Designing a minibinder against a bacterial DUF4382 domain-containing protein

We start from an 83-residue minibinder, modelled with its five-stranded sheet against a bacterial DUF4382 domain-containing protein.

The target sequence: MRVRPRGQNPLLLAPLLSFWLVACAGDPELRPDDVLRVELGLGDRDQVHRIVIMGGDRERASPLETVVNSGGYVEFVTADWLVHEIVFELDSLSADARAFLERTDQVASPPLLRRDSRYVVHFADGPPGRYPFVLEGNGAPGRGVVVLEAGP

The starting binder: MEHYKFKIEKYPNATIFVSKRNGKVTAAVQIDKRVSFAIELEDGEFKIIRDPDDEYFDELKDKDEEIKEIKKEAKKLALELAK

This is the structural model for those sequences.
């Protein structure tokens, strides 16, 4: 009677070591365009959430609420030739969120004076939470909100 | 942070927007719901930051004296806000 206990089960640890090589490609609809790649040095892993700004009797944002991943970008883009300014409502922010926007000089856009003008906000180390903003321009003020997700 | 709208009684189709942020004053002239001219005033110096460079400006050429008056008013309002 021969007993050979030579069962060899290769450890599954080799597949686990390969997991660090899986780069998370960003959502294709959130990929930066060529302008943002050149001007801001963004790549395929960066996620850019677009908010369209338009005027009329009232300033409007589309969408009204934008959920943004940790470390993500918001791009405000004008859709008309009216004057637009975007200003985060500092008095509606937590102290940490206010300090973040002030430290990064992202409280307010310059006046946006052309169709397809862009204002980009980077939520690098921003505290998660709500970032309400006001749109100022030709008509009555509009409002919107950025909701910054917590990081993984 | 300050944002003002000015109407000119003589030119009812024009609006001048004047804002002050971070020590810079911007005055933008909007005619027929289109920005046609804008200047920035910083440290006592004006810089043109929007100049008509599209088809809309060609439609305004026969209004040169009107546009000059409106631009002059925009500069005046920018100087007043800068004080």

All the structures and outcomes that follow come from computation, and none has been measured in an experiment.

At one side of the interface, the binder's Val35 forms a backbone hydrogen bond with the target's Trp81, and its Ile49 and Arg50 lie against the target's Leu113. In the middle, the binder's Phe17 covers the target's Val83, Gly137 and Asn138, flanked by hydrogen bonds from its Lys5 and Gln30. Farther along, the binder's His3 and Ser19 bond to the target's Glu85.

Each variant carries several substitutions, always in the binder, and is compared with the template, the best design up to that point.

1. With A28S/K33R/R34N/D53Y, predicted binding is far weaker. The model cannot place this variant reliably, so we have only the old contacts to go on. The binder's Arg34 lies against the target's Trp81, and asparagine offers less reach. Serine also puts a hydroxyl beside the target's hydrophobic Val83 and Leu113. Either could be costly, but the substitutions cannot be separated.

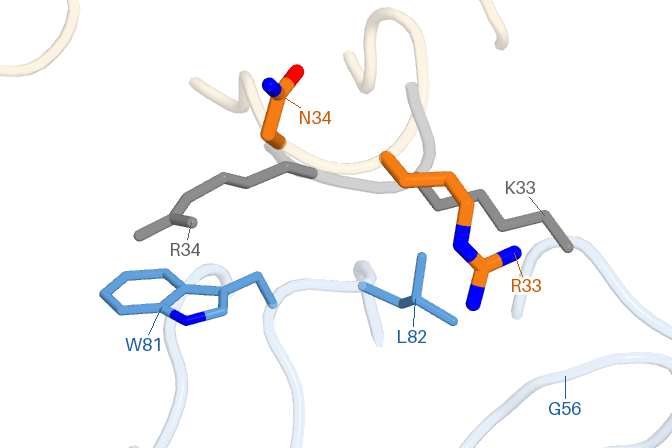
K33R/R34N near the target's Gly56, Trp81 and Leu82, with old side chains in gray, new ones in orange and target residues in blue. These views use one predicted model apiece and draw its polar contacts as dashes; a bond that most other predictions lack is treated as absent in the text.

2. H3M/Q30E/K33R/R34M gives stronger predicted binding and becomes the template. The binder's Met3 gives up histidine's hydrogen bond to the target's Glu85, but its flexible, nonpolar chain reaches Val83. The binder's Glu30 keeps the hydrogen bonds to the target's Asn138 and Val83 backbone, and also nestles against Val83. Binder positions 33 and 34 now only graze the target, so better cover of Val83 is a plausible source of the gain.

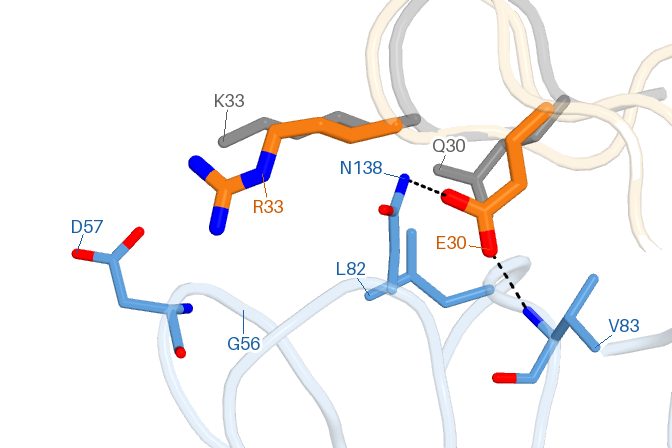
Q30E/K33R with the target's Gly56, Asp57, Leu82, Val83 and Asn138.

3. For F17Y/E30N, predicted binding falls a long way. The binder's Tyr17 keeps the ring's contacts and adds a hydrogen bond to the target's Asn138. Its Asn30, however, is a carbon shorter than glutamate and loses the bonds to both Asn138 and the Val83 backbone. The new bond apparently does not make up for the old ones, though the tyrosine may have a cost of its own.

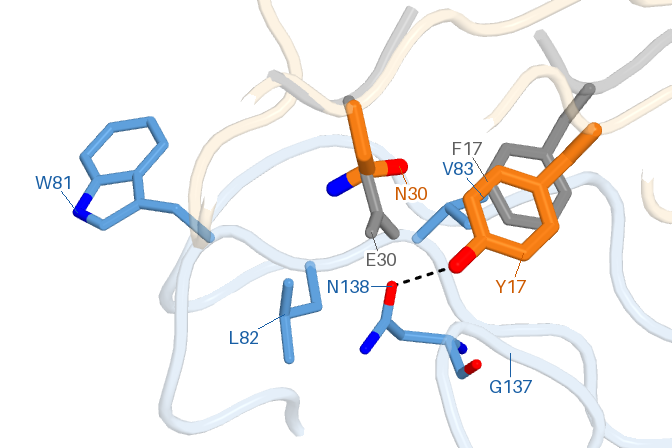
F17Y/E30N with the target's Trp81, Leu82, Val83, Gly137 and Asn138.

4. Predicted binding is weaker with K5L/F17V. The binder's Lys5 donates hydrogen bonds to the backbone of the target's Gly137 and Asn138, which leucine's side chain cannot do. The binder's Val17 still touches the target's Val83 but no longer spans across to those two residues. Both substitutions loosen the hold on one target loop, which probably explains the result.

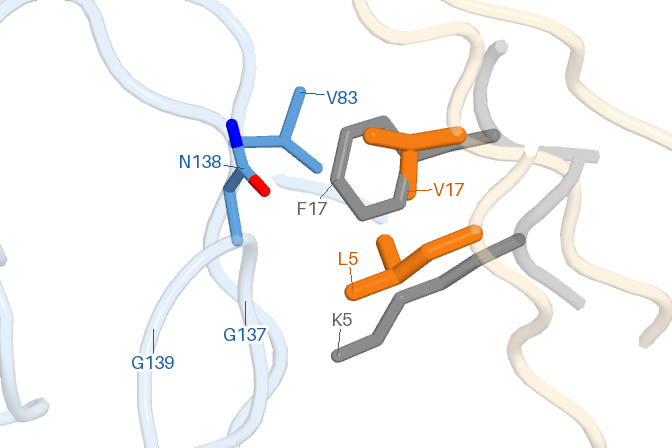
K5L/F17V with the target's Val83, Gly137, Asn138 and Gly139.

5. N22Q/E30I/R33N/I49Y makes predicted binding much weaker, and no dependable complex emerges. Isoleucine at binder position 30 has no polar group to bond with the target's Val83 backbone or Asn138. The variant also alters the binder's Asn22, which bonds to the target's Asp105, and its Ile49, which rests against Leu113, so the cause remains open.

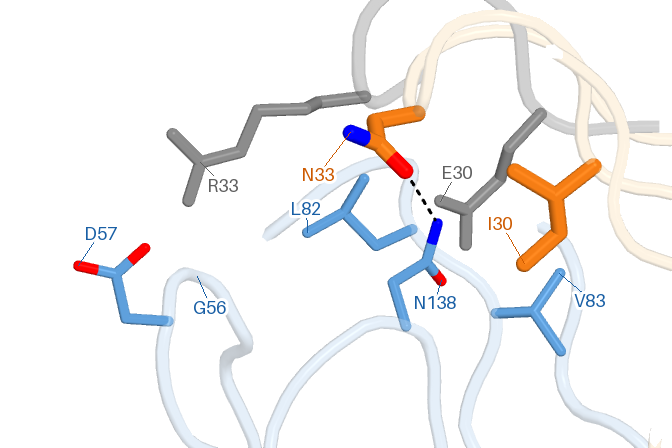
E30I/R33N with the target's Gly56, Asp57, Leu82, Val83 and Asn138.

6. Next is E2W/F17Y/V35W/R50Y, whose predicted binding is far weaker. Its position on the target is uncertain. In the template, the binder's Val35 sits among the target's Leu82, Val83 and Leu113 while its backbone bonds to Trp81. Tryptophan may be too large for that space, although three other aromatic substitutions arrive with it.

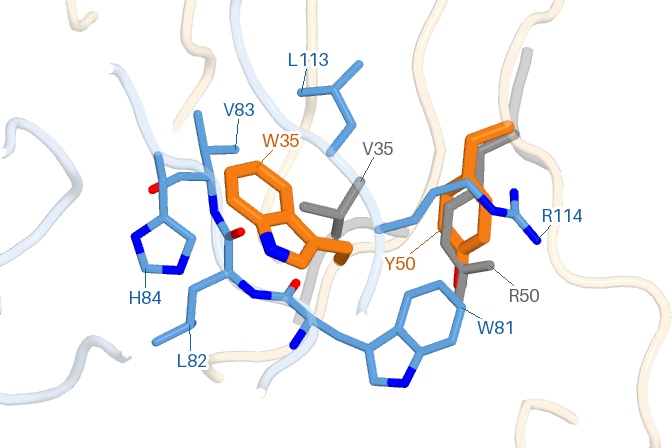
V35W/R50Y, laid onto the template's pose, with the target's Trp81, Leu82, Val83, His84, Leu113 and Arg114.

7. I49W/Y56L leaves predicted binding essentially unchanged, and the template stays. The binder's Ile49 touches the target's Leu113, whereas tryptophan leans against Arg114. Meanwhile the binder's Arg50 loses both its contact with the target's Trp81 and its proximity to the like-charged Arg114. These shifts may cancel out. Binder position 56, in a helix, makes no lasting contact with either side chain.

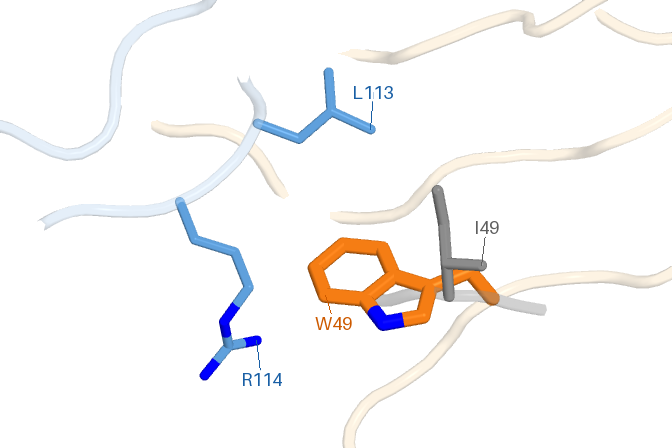
I49W with the target's Leu113 and Arg114.

8. With A28I/E30L/I49P/E55D, we get much weaker predicted binding and no trustworthy placement. Leucine removes the hydrogen-bonding group at binder position 30. Isoleucine adds bulk where the binder's Ala28 already meets the target's Leu113, and proline, lacking a backbone NH, could distort the fifth strand. Any of these might contribute.

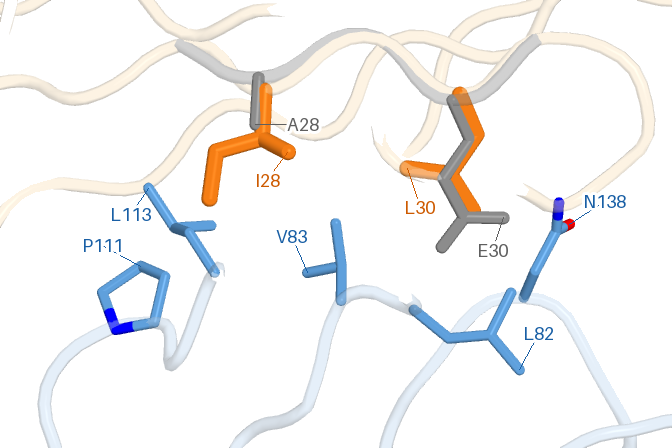
E30L/A28I, laid onto the template's pose, with the target's Leu82, Val83, Pro111, Leu113 and Asn138.

9. Predicted binding drops sharply for E2D/F17R, and the model finds no settled arrangement. The binder's Glu2 only brushes the target's Glu85, and aspartate keeps its charge. The likelier cause is binder position 17, where a flexible, charged chain replaces the flat ring covering the target's Val83, Gly137 and Asn138.

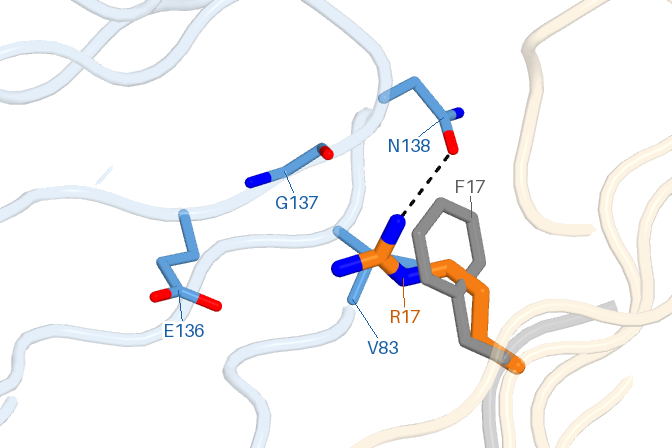
F17R with the target's Val83, Glu136, Gly137 and Asn138.

10. E2R/F6Y/M34R/D62N strengthens predicted binding, and we carry all four substitutions forward. Reversing the charge at binder position 2 creates a salt bridge with the target's Glu136. Restoring the binder's Arg34 recovers contact with the target's Trp81, whose ring is a natural partner for arginine. Binder positions 6 and 62 stay clear of the target. The two arginines offer the simplest explanation, though neither is tested alone.

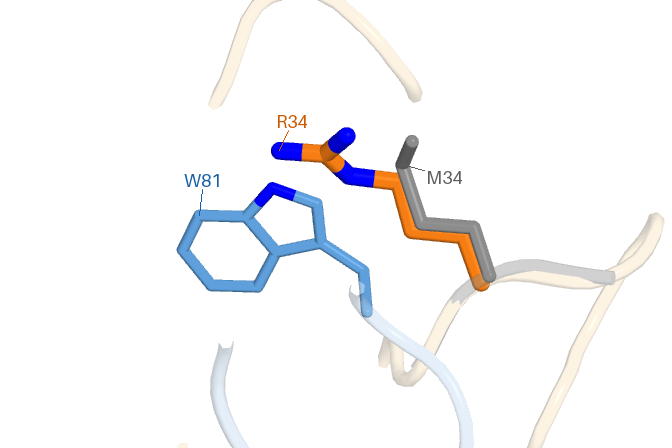
M34R with the target's Trp81.

11. For M3L/A28Y, predicted binding is far weaker. In this template the binder's Met3 touches the target's Val83, Glu85, Pro111 and Glu136, and bonds to Glu85 through its backbone. Branched leucine keeps only glancing contacts. The binder's Tyr28 reaches the target's Pro111 and Leu113, but its Ser19 and Thr26 lose Pro111, suggesting that the large ring displaces its neighbours.

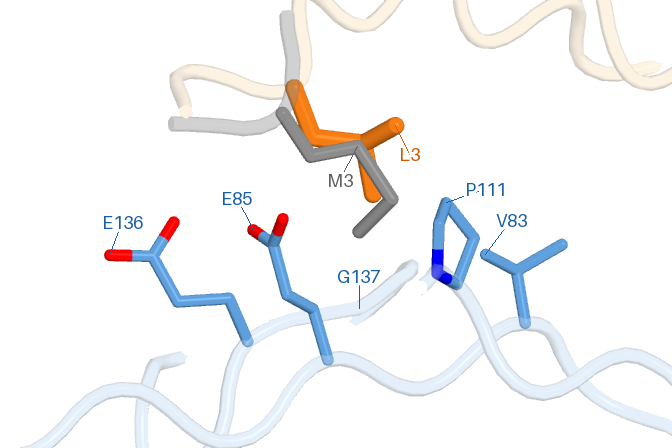
M3L with the target's Val83, Glu85, Pro111, Glu136 and Gly137.

12. R2E/S19D/V35T/R50I is about level with the template in predicted binding and is not adopted. The salt bridge to the target's Glu136 goes, and the binder's Asp19 brings negative charge close to Glu85. In return, the binder's Thr35 adds hydrogen bonds to the backbone of the target's Trp81 and Leu113, and its Ile50 lies against Leu113 and Arg114 without charge repulsion. Gains and losses seem to balance.

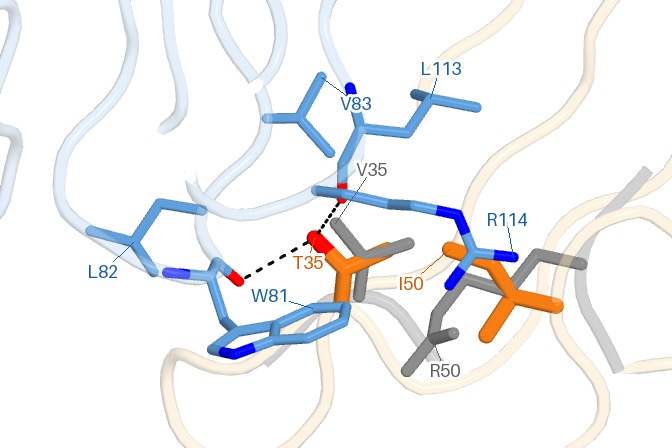
V35T/R50I with the target's Trp81, Leu82, Val83, Leu113 and Arg114.

13. R2Y/R34M/A38K/R50S weakens predicted binding. The binder's Tyr2 trades the salt bridge for contact with the target's Val87 and Ala108, and its Lys38 reaches Leu113. But the binder's Met34 only skims the target's Trp81, and its short Ser50 falls out of contact altogether. Losing both arginine contacts with Trp81 may outweigh the additions.

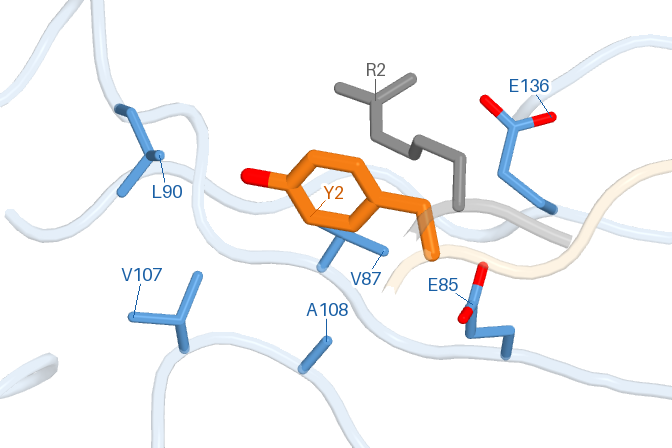
R2Y with the target's Glu85, Val87, Leu90, Val107, Ala108 and Glu136.

14. Predicted binding is much weaker with E30A/R34A/V35T/R50T. The alanines strip away the binder's hydrogen bonds from position 30 and most of its contact with the target's Trp81 from position 34. The binder's Thr15 also lets go of the target's Asn138. The binder's Thr35 makes the same extra bonds as in variant 12, so the truncations are the more likely cause.

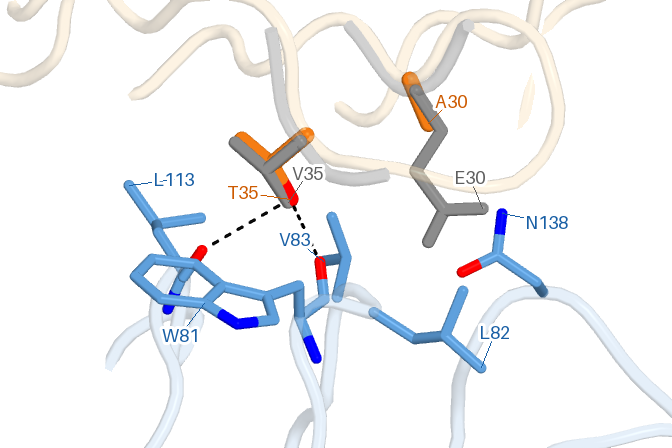
V35T/E30A with the target's Trp81, Leu82, Val83, Leu113 and Asn138.

15. With M3F/T26I/E30Q/R50M, predicted binding comes out weaker. The binder's Phe3 loses the target's Glu136 and the backbone bond to Glu85. Its Gln30 keeps the bond to the target's Asn138 but leaves Leu82 and Val83. The binder's Ile26 still meets the target's Pro111, and its Met50 touches Trp81, Leu113 and Arg114, apparently without offsetting those losses.

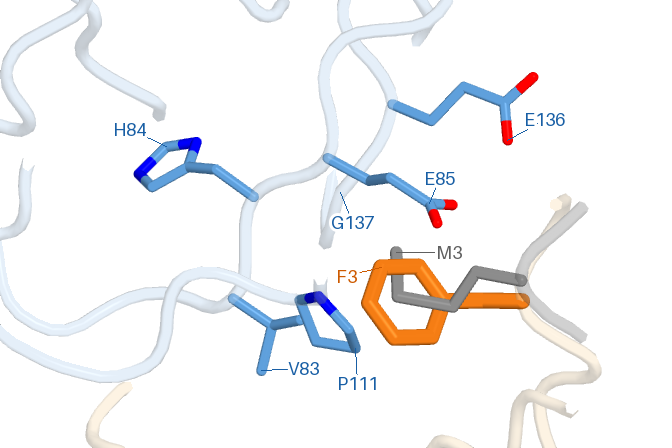
M3F with the target's Val83, His84, Glu85, Pro111, Glu136 and Gly137.

16. The pair R2F/F17Y yields weaker predicted binding. Phenylalanine at binder position 2 cannot form the salt bridge to the target's Glu136. The binder's Tyr17 bonds to both the side chain and backbone of the target's Asn138, but its Thr15 loses that residue, and its Met3 loses the backbone bond to Glu85. The hydroxyl may simply be competing for a partner that already has one.

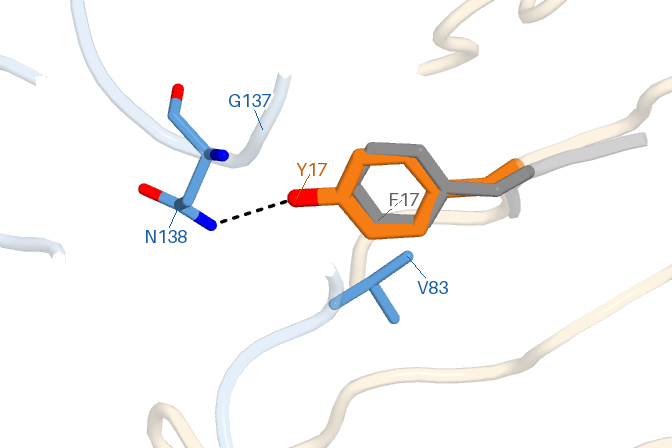
F17Y with the target's Val83, Gly137 and Asn138.

17. M3K/R21M/N22R/R33V lowers predicted binding greatly. The binder's Lys3 forms salt bridges with the target's Glu85 and Glu136, but abandons Val83 and Pro111. The binder's Met21 loses a salt bridge to the target's Asp105, which its Arg22 takes over, and a hydrogen bond to the Ala108 backbone. Charge pairing at position 3 may be a poor substitute for methionine's nonpolar contacts.

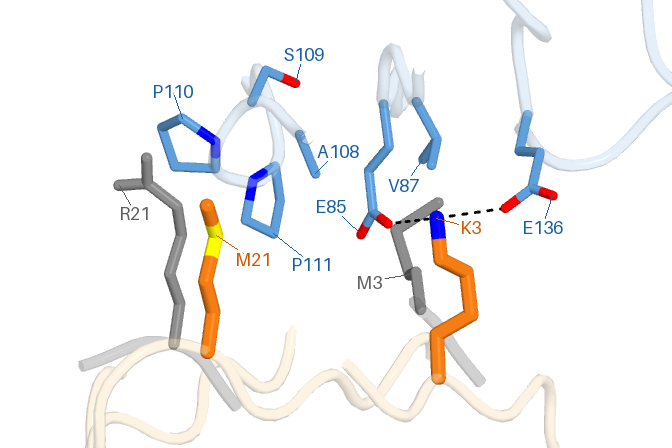
M3K/R21M with the target's Glu85, Val87, Ala108, Ser109, Pro110, Pro111 and Glu136.

18. For R21N/N22L/E30T/R50E, predicted binding holds about steady, and we keep the template. Binder positions 21 and 22 lose their bonds to the target's Asp105 and Ala108. The binder's Thr30 keeps only the hydrogen bond to the target's Asn138. Its Glu50, however, turns repulsion from the target's Arg114 into a salt bridge. That may compensate, or the lost contacts may matter less than they appear to.

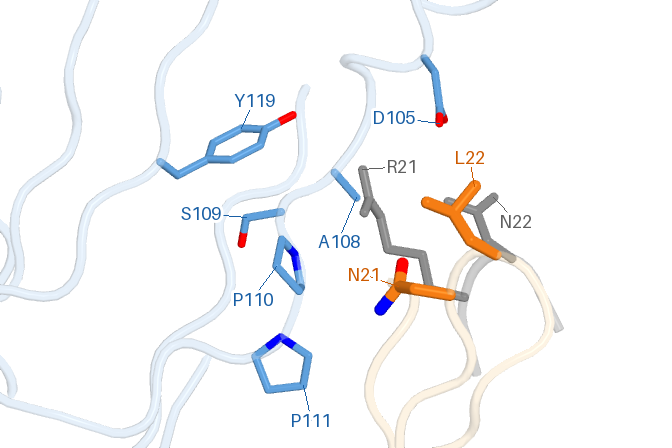
R21N/N22L with the target's Asp105, Ala108, Ser109, Pro110, Pro111 and Tyr119.

19. R50N/F57K makes predicted binding stronger and becomes the template. The binder's neutral Asn50 forms a hydrogen bond with the target's Arg114, where previously two positive charges sat close together. It gives up the target's Trp81, but the binder's Val35 gains contact there. Binder position 57 does not engage the target before or after, so Asn50 is the likelier source, though an indirect effect of Lys57 is possible.

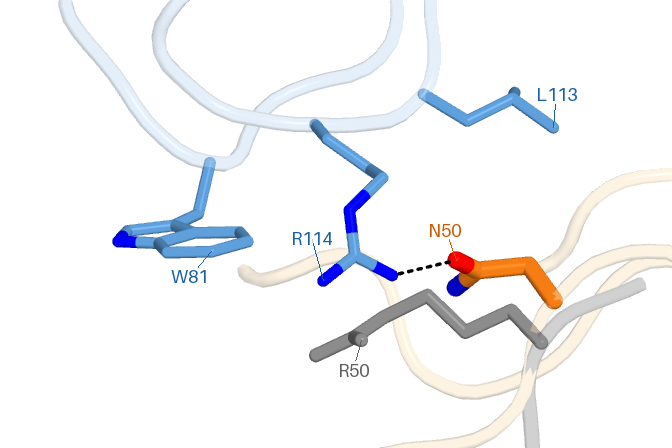
R50N with the target's Trp81, Leu113 and Arg114.

That variant is the best overall. It carries E2R/H3M/F6Y/Q30E/K33R/R50N/F57K/D62N relative to the start, its predicted binding is far stronger, and its interface is modelled with confidence.

The final binder: MRMYKYKIEKYPNATIFVSKRNGKVTAAVEIDRRVSFAIELEDGEFKIINDPDDEYKDELKNKDEEIKEIKKEAKKLALELAK

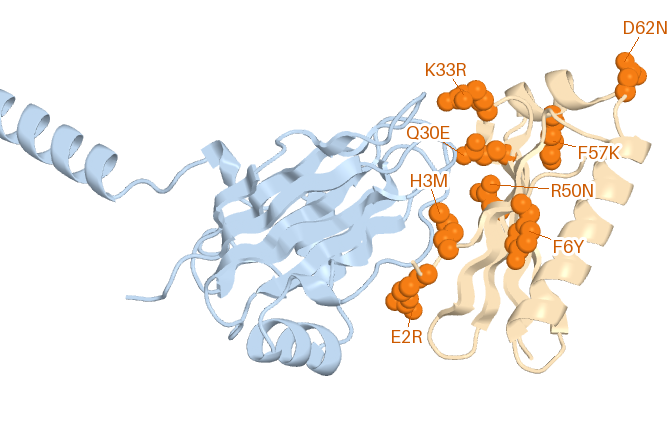
The whole final complex, with the target in pale blue, the binder in pale orange and the side chains that differ from the start as orange spheres.

So what does this target want? Since substitutions always come in groups, we are reading patterns. The predictions favor nonpolar cover over the target's Val83, from methionine at binder position 3, phenylalanine at 17 and valine at 35, where the similarly sized threonine can be tolerated. Around that core they favor hydrogen bonds to the target's Gly137 and Asn138 loop from the binder's Lys5, Thr15 and Glu30. Position 30 appears to need a polar group that reaches Asn138: glutamate features in the best designs, and threonine passes in one combination.

At the edges, the predictions favor the binder's Arg34 against the target's Trp81, and asparagine at binder position 50 as a partner for Arg114. The binder's Ser19, Arg21, Asn22 and Thr26 complete the interface along the target's Glu85 and the stretch from Asp105 to Pro111, although 19, 21 and 22 can change without a net predicted loss. Arginine at binder position 2 may help, but its salt bridge is not among the final design's main contacts.

The predictions argue against replacing the binder's Met3, Phe17 or small Ala28, against nonpolar side chains at 30 and, more tentatively, against bulk at 35 or a positive charge facing the target's Arg114. Above all, they favor judging each new contact together with the ones it displaces.